The target was 2-amino-thiazoline-4-carboxylic acid hydrolase from Desulfobacteraceae.

Target sequence: MKIDLIEQRVIEACALVPVIRAFGEKIGIDAAKALVQKTHEASSHQYGAACAEQLGSNSMADLAQIVRGWANGGALEEEIIELTSRTYAFNVVRCRYAERYHELGLGEFGYCLSCCRDEPFVKGFNKNIRFQRDQTIMEGASHCDFRFTLEPGS

Starting minibinder sequence: FFFFFFDDFDDAKGFLFYLFQIIKQLIEALSEPLTPKELEEIEEEVSEEPAKAFIKFLKKNGVKVSDKTFEKYRKFFYDLFNKLIKKKQ

Here is the predicted structure of the unmutated complex.
């Protein structure tokens, strides 16, 4: 049985942040974080595409079911706004990923380790789903505002 | 999400590959050779911390580990780093 995603992210962060800091001393910490983010974005896009291929479908309902899994183990508290075949909208009002990173003194890395994966995953899953999120708890906001819209051509 | 298609052993391989890919991208971004001091410091970080994390990942997934397991994977990351650094520089 797999561990909860949040536990895996914490293990990843503990391994990677010391490495990011060490390379950051040579190339600059923002450059090191940007490279890590770019790598996560590429792998998340590939993973989103693989998920759609394995399901044989890429509907909004399919996406919503996968996205609900991000909250496994009580990792997220969400307020659902809307879920239709063309629109999925919710707010995250508590993010335990952010809390865990903050407790470990790793908060400045949380976006490049976690949040940055979300949009590329969705684009890989279905290129016709528009991802919009204007703020995150990881970056200091009161909530994360997830908005997915299936655009024409789908 | 990245690992939902793996059994416990295949999940371990996926985790190693993930750590390797991050380290590889950081190495490829180096535009200047590392000084001997920089090399020593980075060698330690890329071998010790990923190996510790891998051991923790194995334990949390119910895989038995020993003292030899840590040293095996510390050396794995150390050797991999040095191979990539030599190729890059």
């Amino acid at each position: 049985m797999k561990i909860d995603l949040i536990e895996q992210r914490v293990i990843e962060a503990c391994a990677l942040v010391p490495v990011i800091r060490a390379f950051g001393e040579k190339i600059g910490i923002d450059a090191a974080k940007a490279l890590v983010q770019k790598t996560h974005e590429a792998s998340s896009h590939q993973y989103g595409a693989a998920c759609a291929e394995q399901l044989g479908s890429n509907s909004m309902a399919d996406l919503a079911q996968i996205v609900r899994g991000w909250a496994n183990g009580g990792a997220l508290e969400e307020e659902i706004i809307e879920l239709t075949s063309r629109t999925y909208a919710f707010n995250v009002v508590r993010c335990r990923y952010a809390e865990r990173y903050h407790e470990l003194g790793l908060g400045e890395f949380g976006y490049c380790l976690s949040c940055c994966r979300d949009e590329p995953f969705v684009k890989g899953f279905n290129k016709n789903i528009r991802f919009q999120r204007d703020q995150t708890i990881m970056e200091g906001a009161s909530h994360c505002d997830f908005r997915f819209t299936l655009e024409p051509g789908s | 999400f990245f690992f939902f298609f793996f059994d416990d052993f295949d999940d371990a391989k996926g985790f190693l590959f993930y750590l390797f890919q991050i380290i590889k991208q950081l190495i490829e971004a180096l535009s200047e050779p590392l000084t001997p001091k920089e090399l020593e410091e980075i060698e330690e970080e890329v071998s010790e911390e990923p190996a510790k994390a891998f051991i923790k990942f194995l334990k949390k997934n119910g895989v038995k580990v020993s003292d030899k397991t840590f040293e095996k994977y510390r050396k794995f990351f150390y050797d991999l780093f040095n191979k990539l650094i030599k190729k890059k520089q």

All structures and changes in binding described here were computed, and none was checked by experiment.

## Variant 1: F3D and F6Q

Both replacements lay in the binder's N-terminal loop, where neither phenylalanine made a lasting target contact. Predicted affinity was essentially unchanged, and the starting design remained the reference. D3 formed a salt bridge with target R9, Q6 grazed target M1, and the backbone of binder P33 gained a hydrogen bond to target K26. Such polar contacts may add little when they compete with water.

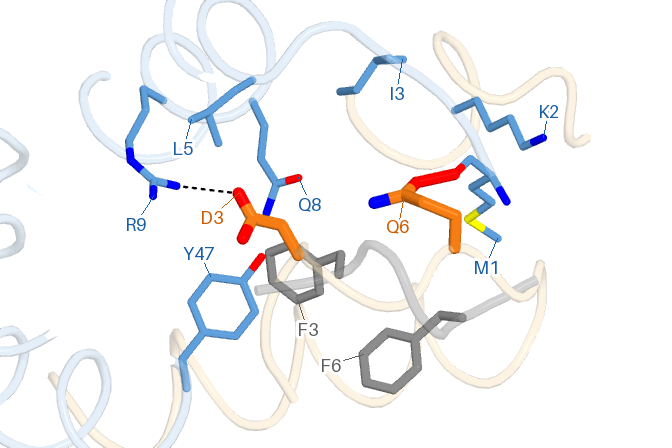
F3D and F6Q near target M1, R9 and Y47, with old side chains in gray, new ones in orange and target residues in blue. Throughout, dashed lines are the polar contacts of just the one model drawn; only those that persist from model to model count as bonds in the text.

## Variant 2: F15N and V46N

F15, in the binder's first helix, rested against target I11 and E12, while V46, in the second, contacted target V19 and F23. The pair of replacements was predicted to impair binding severely and was dropped. No reliable bound arrangement emerged. Polar amides probably substituted poorly for nonpolar packing, although either replacement could have been responsible.

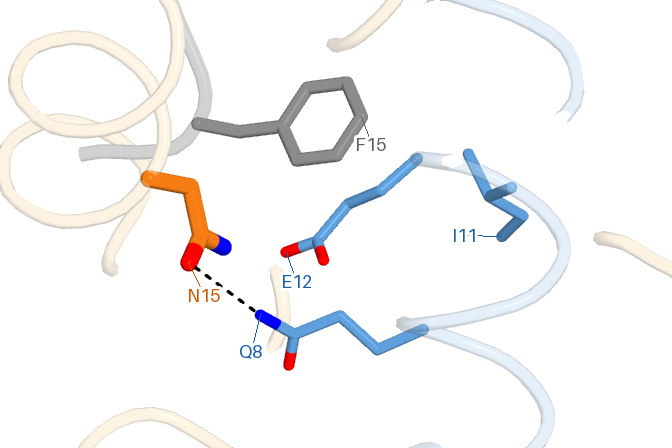
F15N with target Q8, I11 and E12.

## Variant 3: F3K and D8L

In the binder's N-terminal loop, F3 had no persistent partner and D8 only brushed target M1. The replacements were predicted to be tolerated without benefit, so the reference stood. Neither new side chain engaged the target, and binder F57 lost its packing against target Q8. That contact appeared dispensable, as did any particular charge at binder position 3.

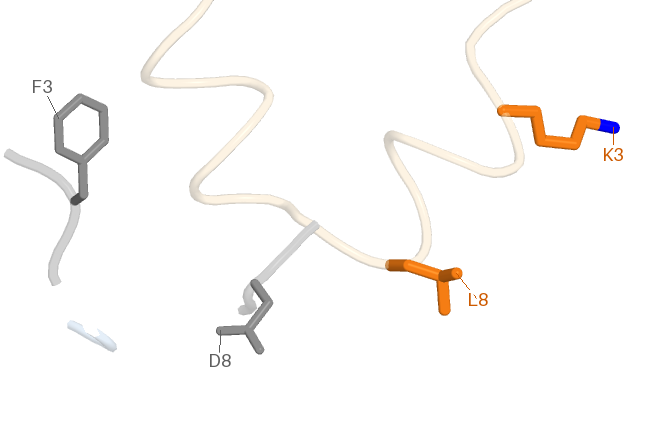
F3K and D8L, with no target residue close enough to be shown.

## Variant 4: I27V and E49S

Binder I27, in the first helix, lay against target F23, and binder E49, in the second, against target A15 and P18. The modelled interaction got stronger, and this variant became the reference. Both smaller residues kept their predecessors' partners. Binder E45 additionally reached target P18 and binder N61 met target M1, while binder F57 left target Q8. Less bulk, or the removal of a charge beside a nonpolar patch, may have let the helices settle better. The two contributions were not separated.

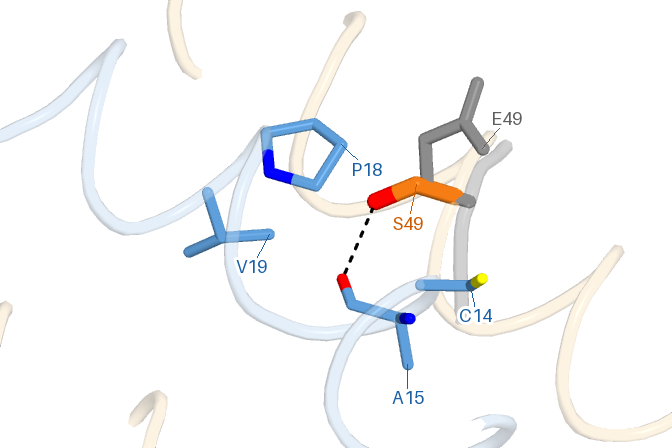
E49S with target C14, A15, P18 and V19.

## Variant 5: Q21N and I22E

These were neighbors in the binder's first helix. Q21 skimmed target T39, whereas I22 nestled among target L16, V36, T39 and H40. Predicted affinity fell sharply, and the reference was retained. N21 had no stable contact, and E22 merely grazed target H40. The binder shifted, and its Y18 lost packing with target L16 and H40 as well as its hydrogen bond to the latter. The likelier cause was I22E, since a carboxylate is costly to bury in a largely nonpolar site.

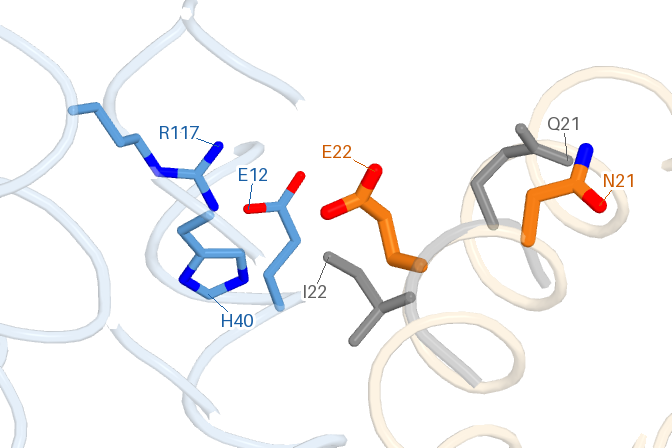
I22E and Q21N with target E12, H40 and R117.

## Variant 6: F1H and Q21A

F1, at the binder's N-terminus, had no regular target contact, and Q21 in the first helix touched target T39 only lightly. The modelled interaction held about level, and neither replacement was kept. H1 stayed free, A21 remained marginally near target T39, and binder L26 lost contact with target V36. The glutamine amide therefore seemed to contribute little.

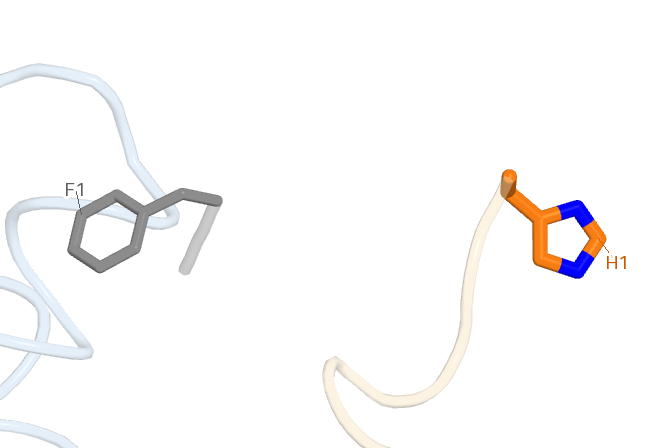
F1H, with no target residue within drawing range.

## Variant 7: Q21N and A53G

Q21, at the fringe of target T39, was shortened, and A53, which packed against target A15 from the binder's second helix, lost its methyl group. The combination was computed to be favorable and became the new reference. N21 still skimmed target T39, G53 lightly touched target I11 and A15, and binder L26 lost target V36. These contacts did not explain the gain. Glycine might have allowed the helices to approach more closely, but neither replacement was tested alone. The result did further implicate I22E in variant 5, which had also carried Q21N.

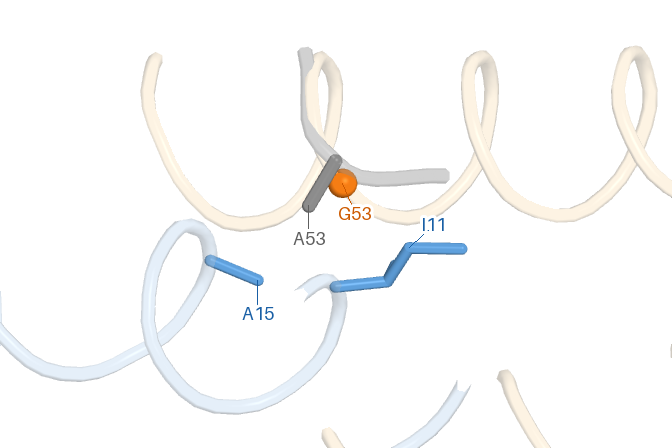
A53G with target I11 and A15.

## Variant 8: K87E and Q89N

K87, in the binder's third helix, and the terminal Q89 both lacked steady target contacts. Predicted affinity scarcely moved, leaving the reference in place. The new residues were equally unengaged, although binder F3 picked up a contact with target A50. The C-terminal end probably lay too far from the interface for a charge reversal to matter.

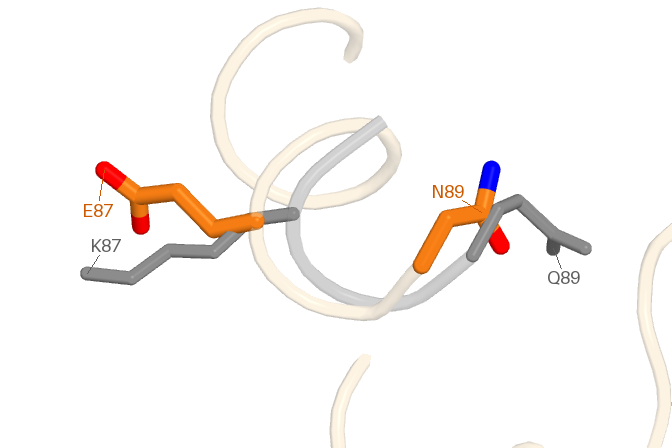
K87E and Q89N, with no target residue near enough to appear.

## Variant 9: F1S and K87E

The replaced residues sat near opposite ends of the binder, and neither consistently touched the target. This pair was computed to be neutral and was not adopted. S1 and E87 also found no partners, consistent with the earlier tolerance at both positions.

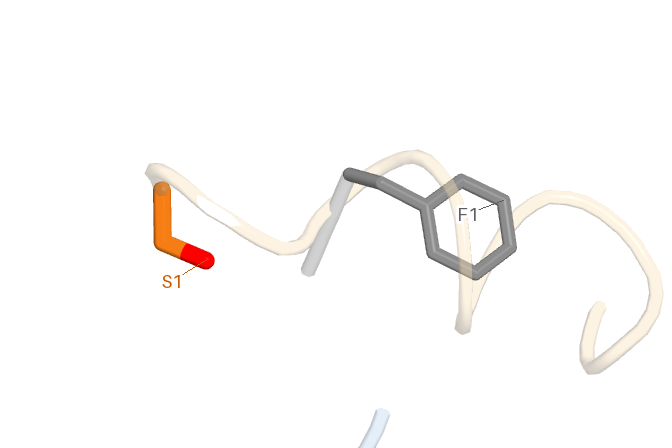
F1S, with no target residue close enough to be drawn.

## Variant 10: Q25A and E41K

Q25, in the binder's first helix, leaned on target T39, while E41, in the second, had no stable contact in the reference. The modelled interaction was neither appreciably stronger nor weaker, so the reference was kept. A25 made only glancing contact with target T39, and K41 formed a salt bridge with target E25. A small loss and a small gain may have cancelled, or both sites may have mattered little.

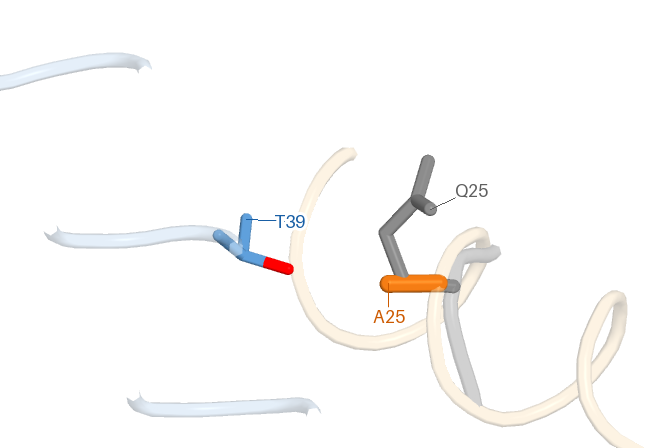
Q25A with target T39.

## Variant 11: A12S and K60A

A12, early in the binder's first helix, had no lasting partner, and K60, late in the second, rested on target I11. Both replacements together were predicted to be tolerated, but offered no advantage and were not retained. S12 stayed unengaged, while A60 contacted target I3 instead. A long, positive side chain seemed unnecessary at this edge of the interface.

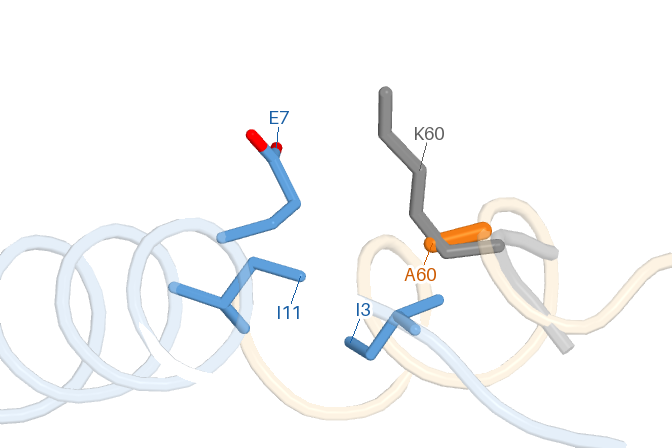
K60A with target I3, E7 and I11.

## Variant 12: F6N and V27A

In the reference, binder F6 in the N-terminal loop lay against target Y47, and binder V27 against target F23. The change was predicted to be highly damaging and was discarded. The model gave no dependable placement for the binder. Alanine may have been too short to cover target F23, or loss of the aromatic ring may have loosened the loop. F6Q had been tolerated in variant 1, but F6 had not then been engaged with the target.

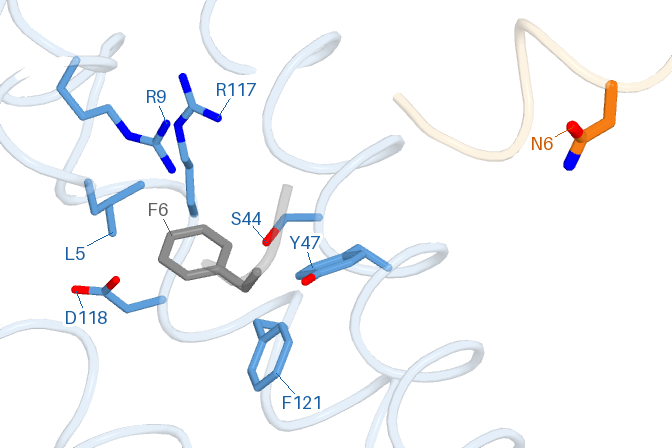
F6N with surrounding target residues, including L5, R9, Y47 and F121.

## Variant 13: F5M and E38D

Binder F5, in the N-terminal loop, brushed target Q8 and Y47. Binder E38, in the second helix, both packed against target K26 and formed a salt bridge with it. Predicted affinity fell steeply, and the reference stood. M5 packed against target Y47 and D38 preserved both interactions, so the local contacts did not account for the loss. The binder did move, however: its I22 left target V36 and T39, and its L26 left target A32. New contacts with target A15 and V19 apparently failed to compensate.

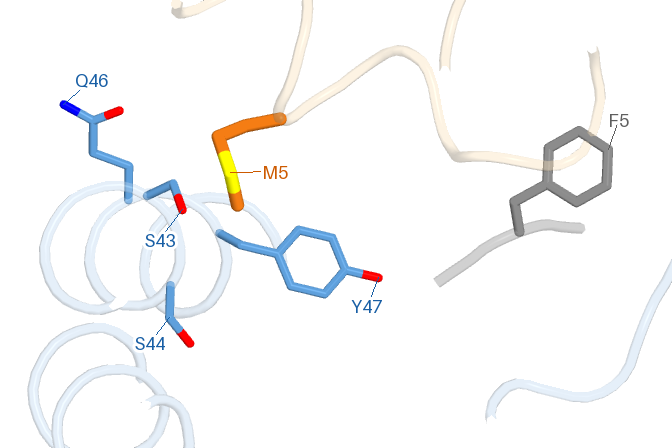
F5M with target S43, S44, Q46 and Y47.

## Variant 14: Y18K and E32R

Y18, in the binder's first helix, contacted target E12, L16 and H40 and hydrogen-bonded to that histidine. E32, in the following loop, grazed target K26. The modelled interaction got much weaker, and the variant was set aside. K18 only skimmed target Q8 and E12, and R32 had no steady partner. In the shifted complex, binder I22 lost target V36, and binder L34 and E38 lost their packing and salt bridge, respectively, with target K26. Lysine probably could not replace tyrosine's broad ring and hydroxyl, although placing arginine near target K26 may also have contributed.

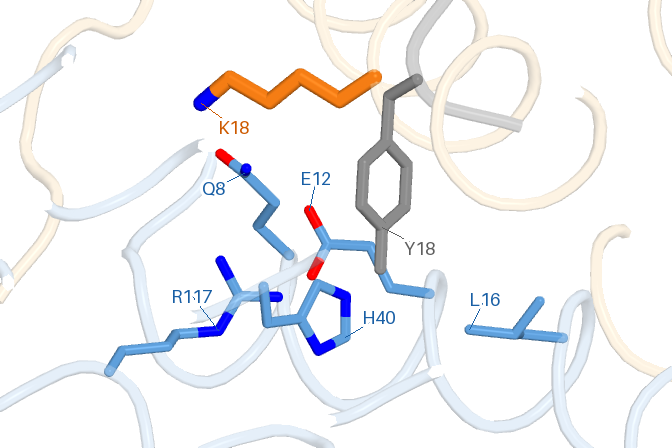
Y18K with target Q8, E12, L16, H40 and R117.

## Variant 15: F1L and V27M

Binder F1 was unengaged at the N-terminus, and binder V27 sat against target F23. These replacements were computed to be strongly unfavorable and were not carried forward. L1 remained free and M27 still contacted target F23, but the binder shifted, with its L26 regaining target V36. Because position 1 had accepted histidine and serine, V27M was the more plausible cause. The longer methionine may have fitted poorly where a compact, branched side chain had served.

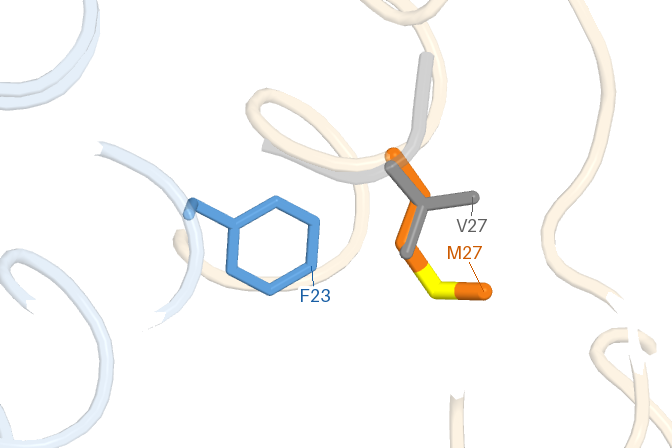
V27M with target F23.

## Variant 16: F15N and G53L

Binder F15 packed against target I11 and E12, and binder G53 lay lightly against target I11 and A15. A large fall in predicted affinity followed, and the reference was unchanged. N15 only grazed target Q8, I11 and E12, while L53 made no stable contact. The binder moved, separating its I22 from target V36 and H40 and its L26 from target A32. F15N had also been present in variant 2, suggesting that the ring mattered, but leucine may additionally have been too bulky for position 53.

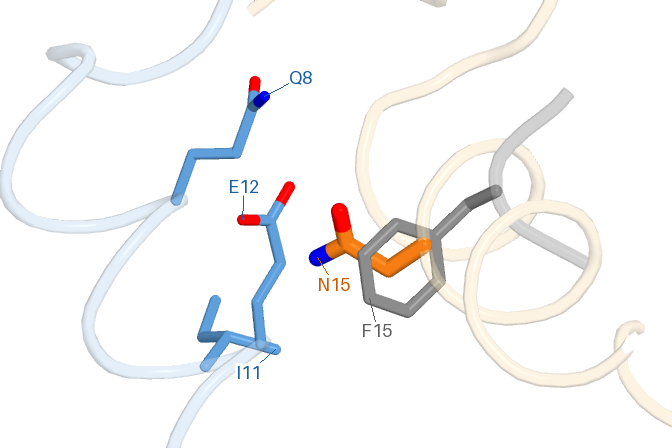
F15N beside target Q8, I11 and E12.

## Variant 17: D8M and I22G

D8, in the binder's N-terminal loop, just reached target Y47, while binder I22 filled the site formed by target L16, V36, T39 and H40. The pair was predicted to impair binding greatly and was rejected. No trustworthy complex was obtained. Since D8L had been tolerated, I22G was the likelier cause, as glycine would leave the site empty and could destabilize the helix.

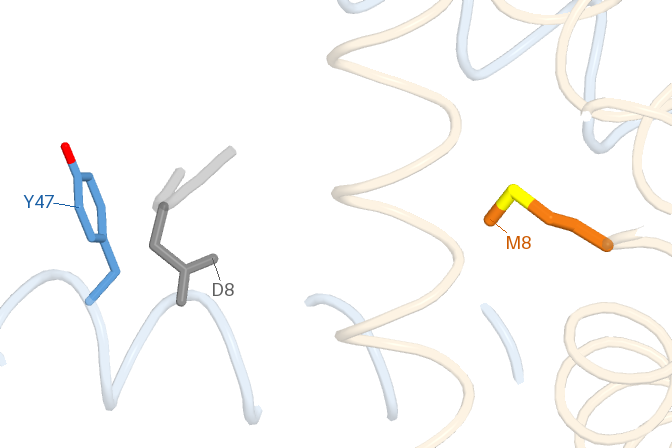
D8M with target Y47.

## Variant 18: D7Y and L26T

The backbone of binder D7, in the N-terminal loop, hydrogen-bonded to target Y47. Binder L26, in the first helix, contacted target F23, A32 and L35. The modelled interaction got far weaker, and neither replacement was kept. The binder could not be positioned with confidence. Threonine, shorter and more polar than leucine, probably suited this hydrophobic patch poorly, although tyrosine could also have disturbed the loop.

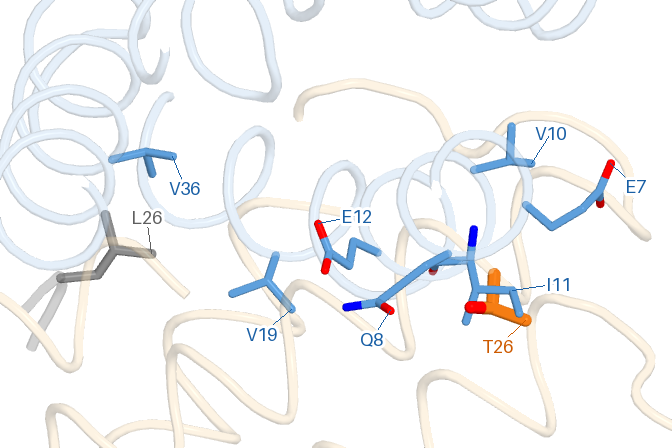
L26T with target residues including I11, E12, V19 and V36.

## Final design and features favored by the predictions

The best design was variant 7, which carried Q21N, I27V, E49S and A53G. Its interface was modelled with confidence, and its predicted affinity exceeded that of the starting design.

Final sequence: FFFFFFDDFDDAKGFLFYLFNIIKQLVEALSEPLTPKELEEIEEEVSESPAKGFIKFLKKNGVKVSDKTFEKYRKFFYDLFNKLIKKKQ

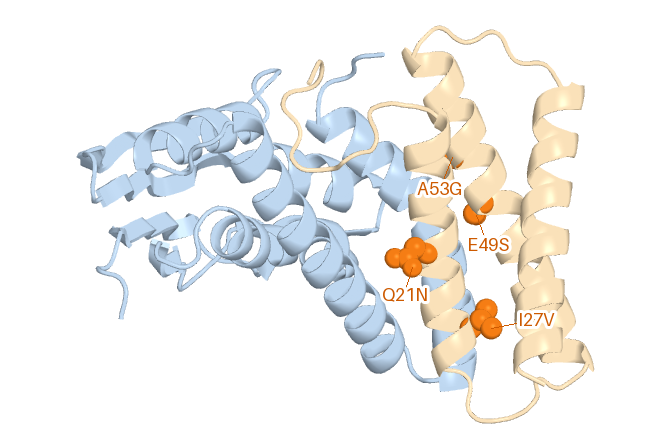
The final complex, with the target in pale blue, the binder in pale orange and side chains that differ from the start as orange spheres.

The predictions favored a largely nonpolar interface built on the binder's first two helices, although paired replacements left each individual assignment an inference. The first helix appeared to need an aromatic residue at position 15 against target I11 and E12, and a tyrosine at 18 to cover target L16 and hydrogen-bond to target H40. It also favored substantial aliphatic side chains at 22, among target L16, V36, T39 and H40, and at 26, against target F23, A32 and L35. Valine suited position 27 beside target F23, whereas variants with alanine or methionine fared much worse.

On the second helix, the best model kept valine at 46 against target V19 and placed small residues at 49 and 53, facing target P18 and A15. It also retained binder E38 paired with target K26, and the binder's F6 and D7 beside target Y47. The binder's extreme ends and its positions 12, 21, 25, 41 and 60 accepted changes, and added peripheral salt bridges brought no net predicted gain. The predictions argued most strongly against introducing polar or charged residues at the central packing positions, or removing the side chain at 22.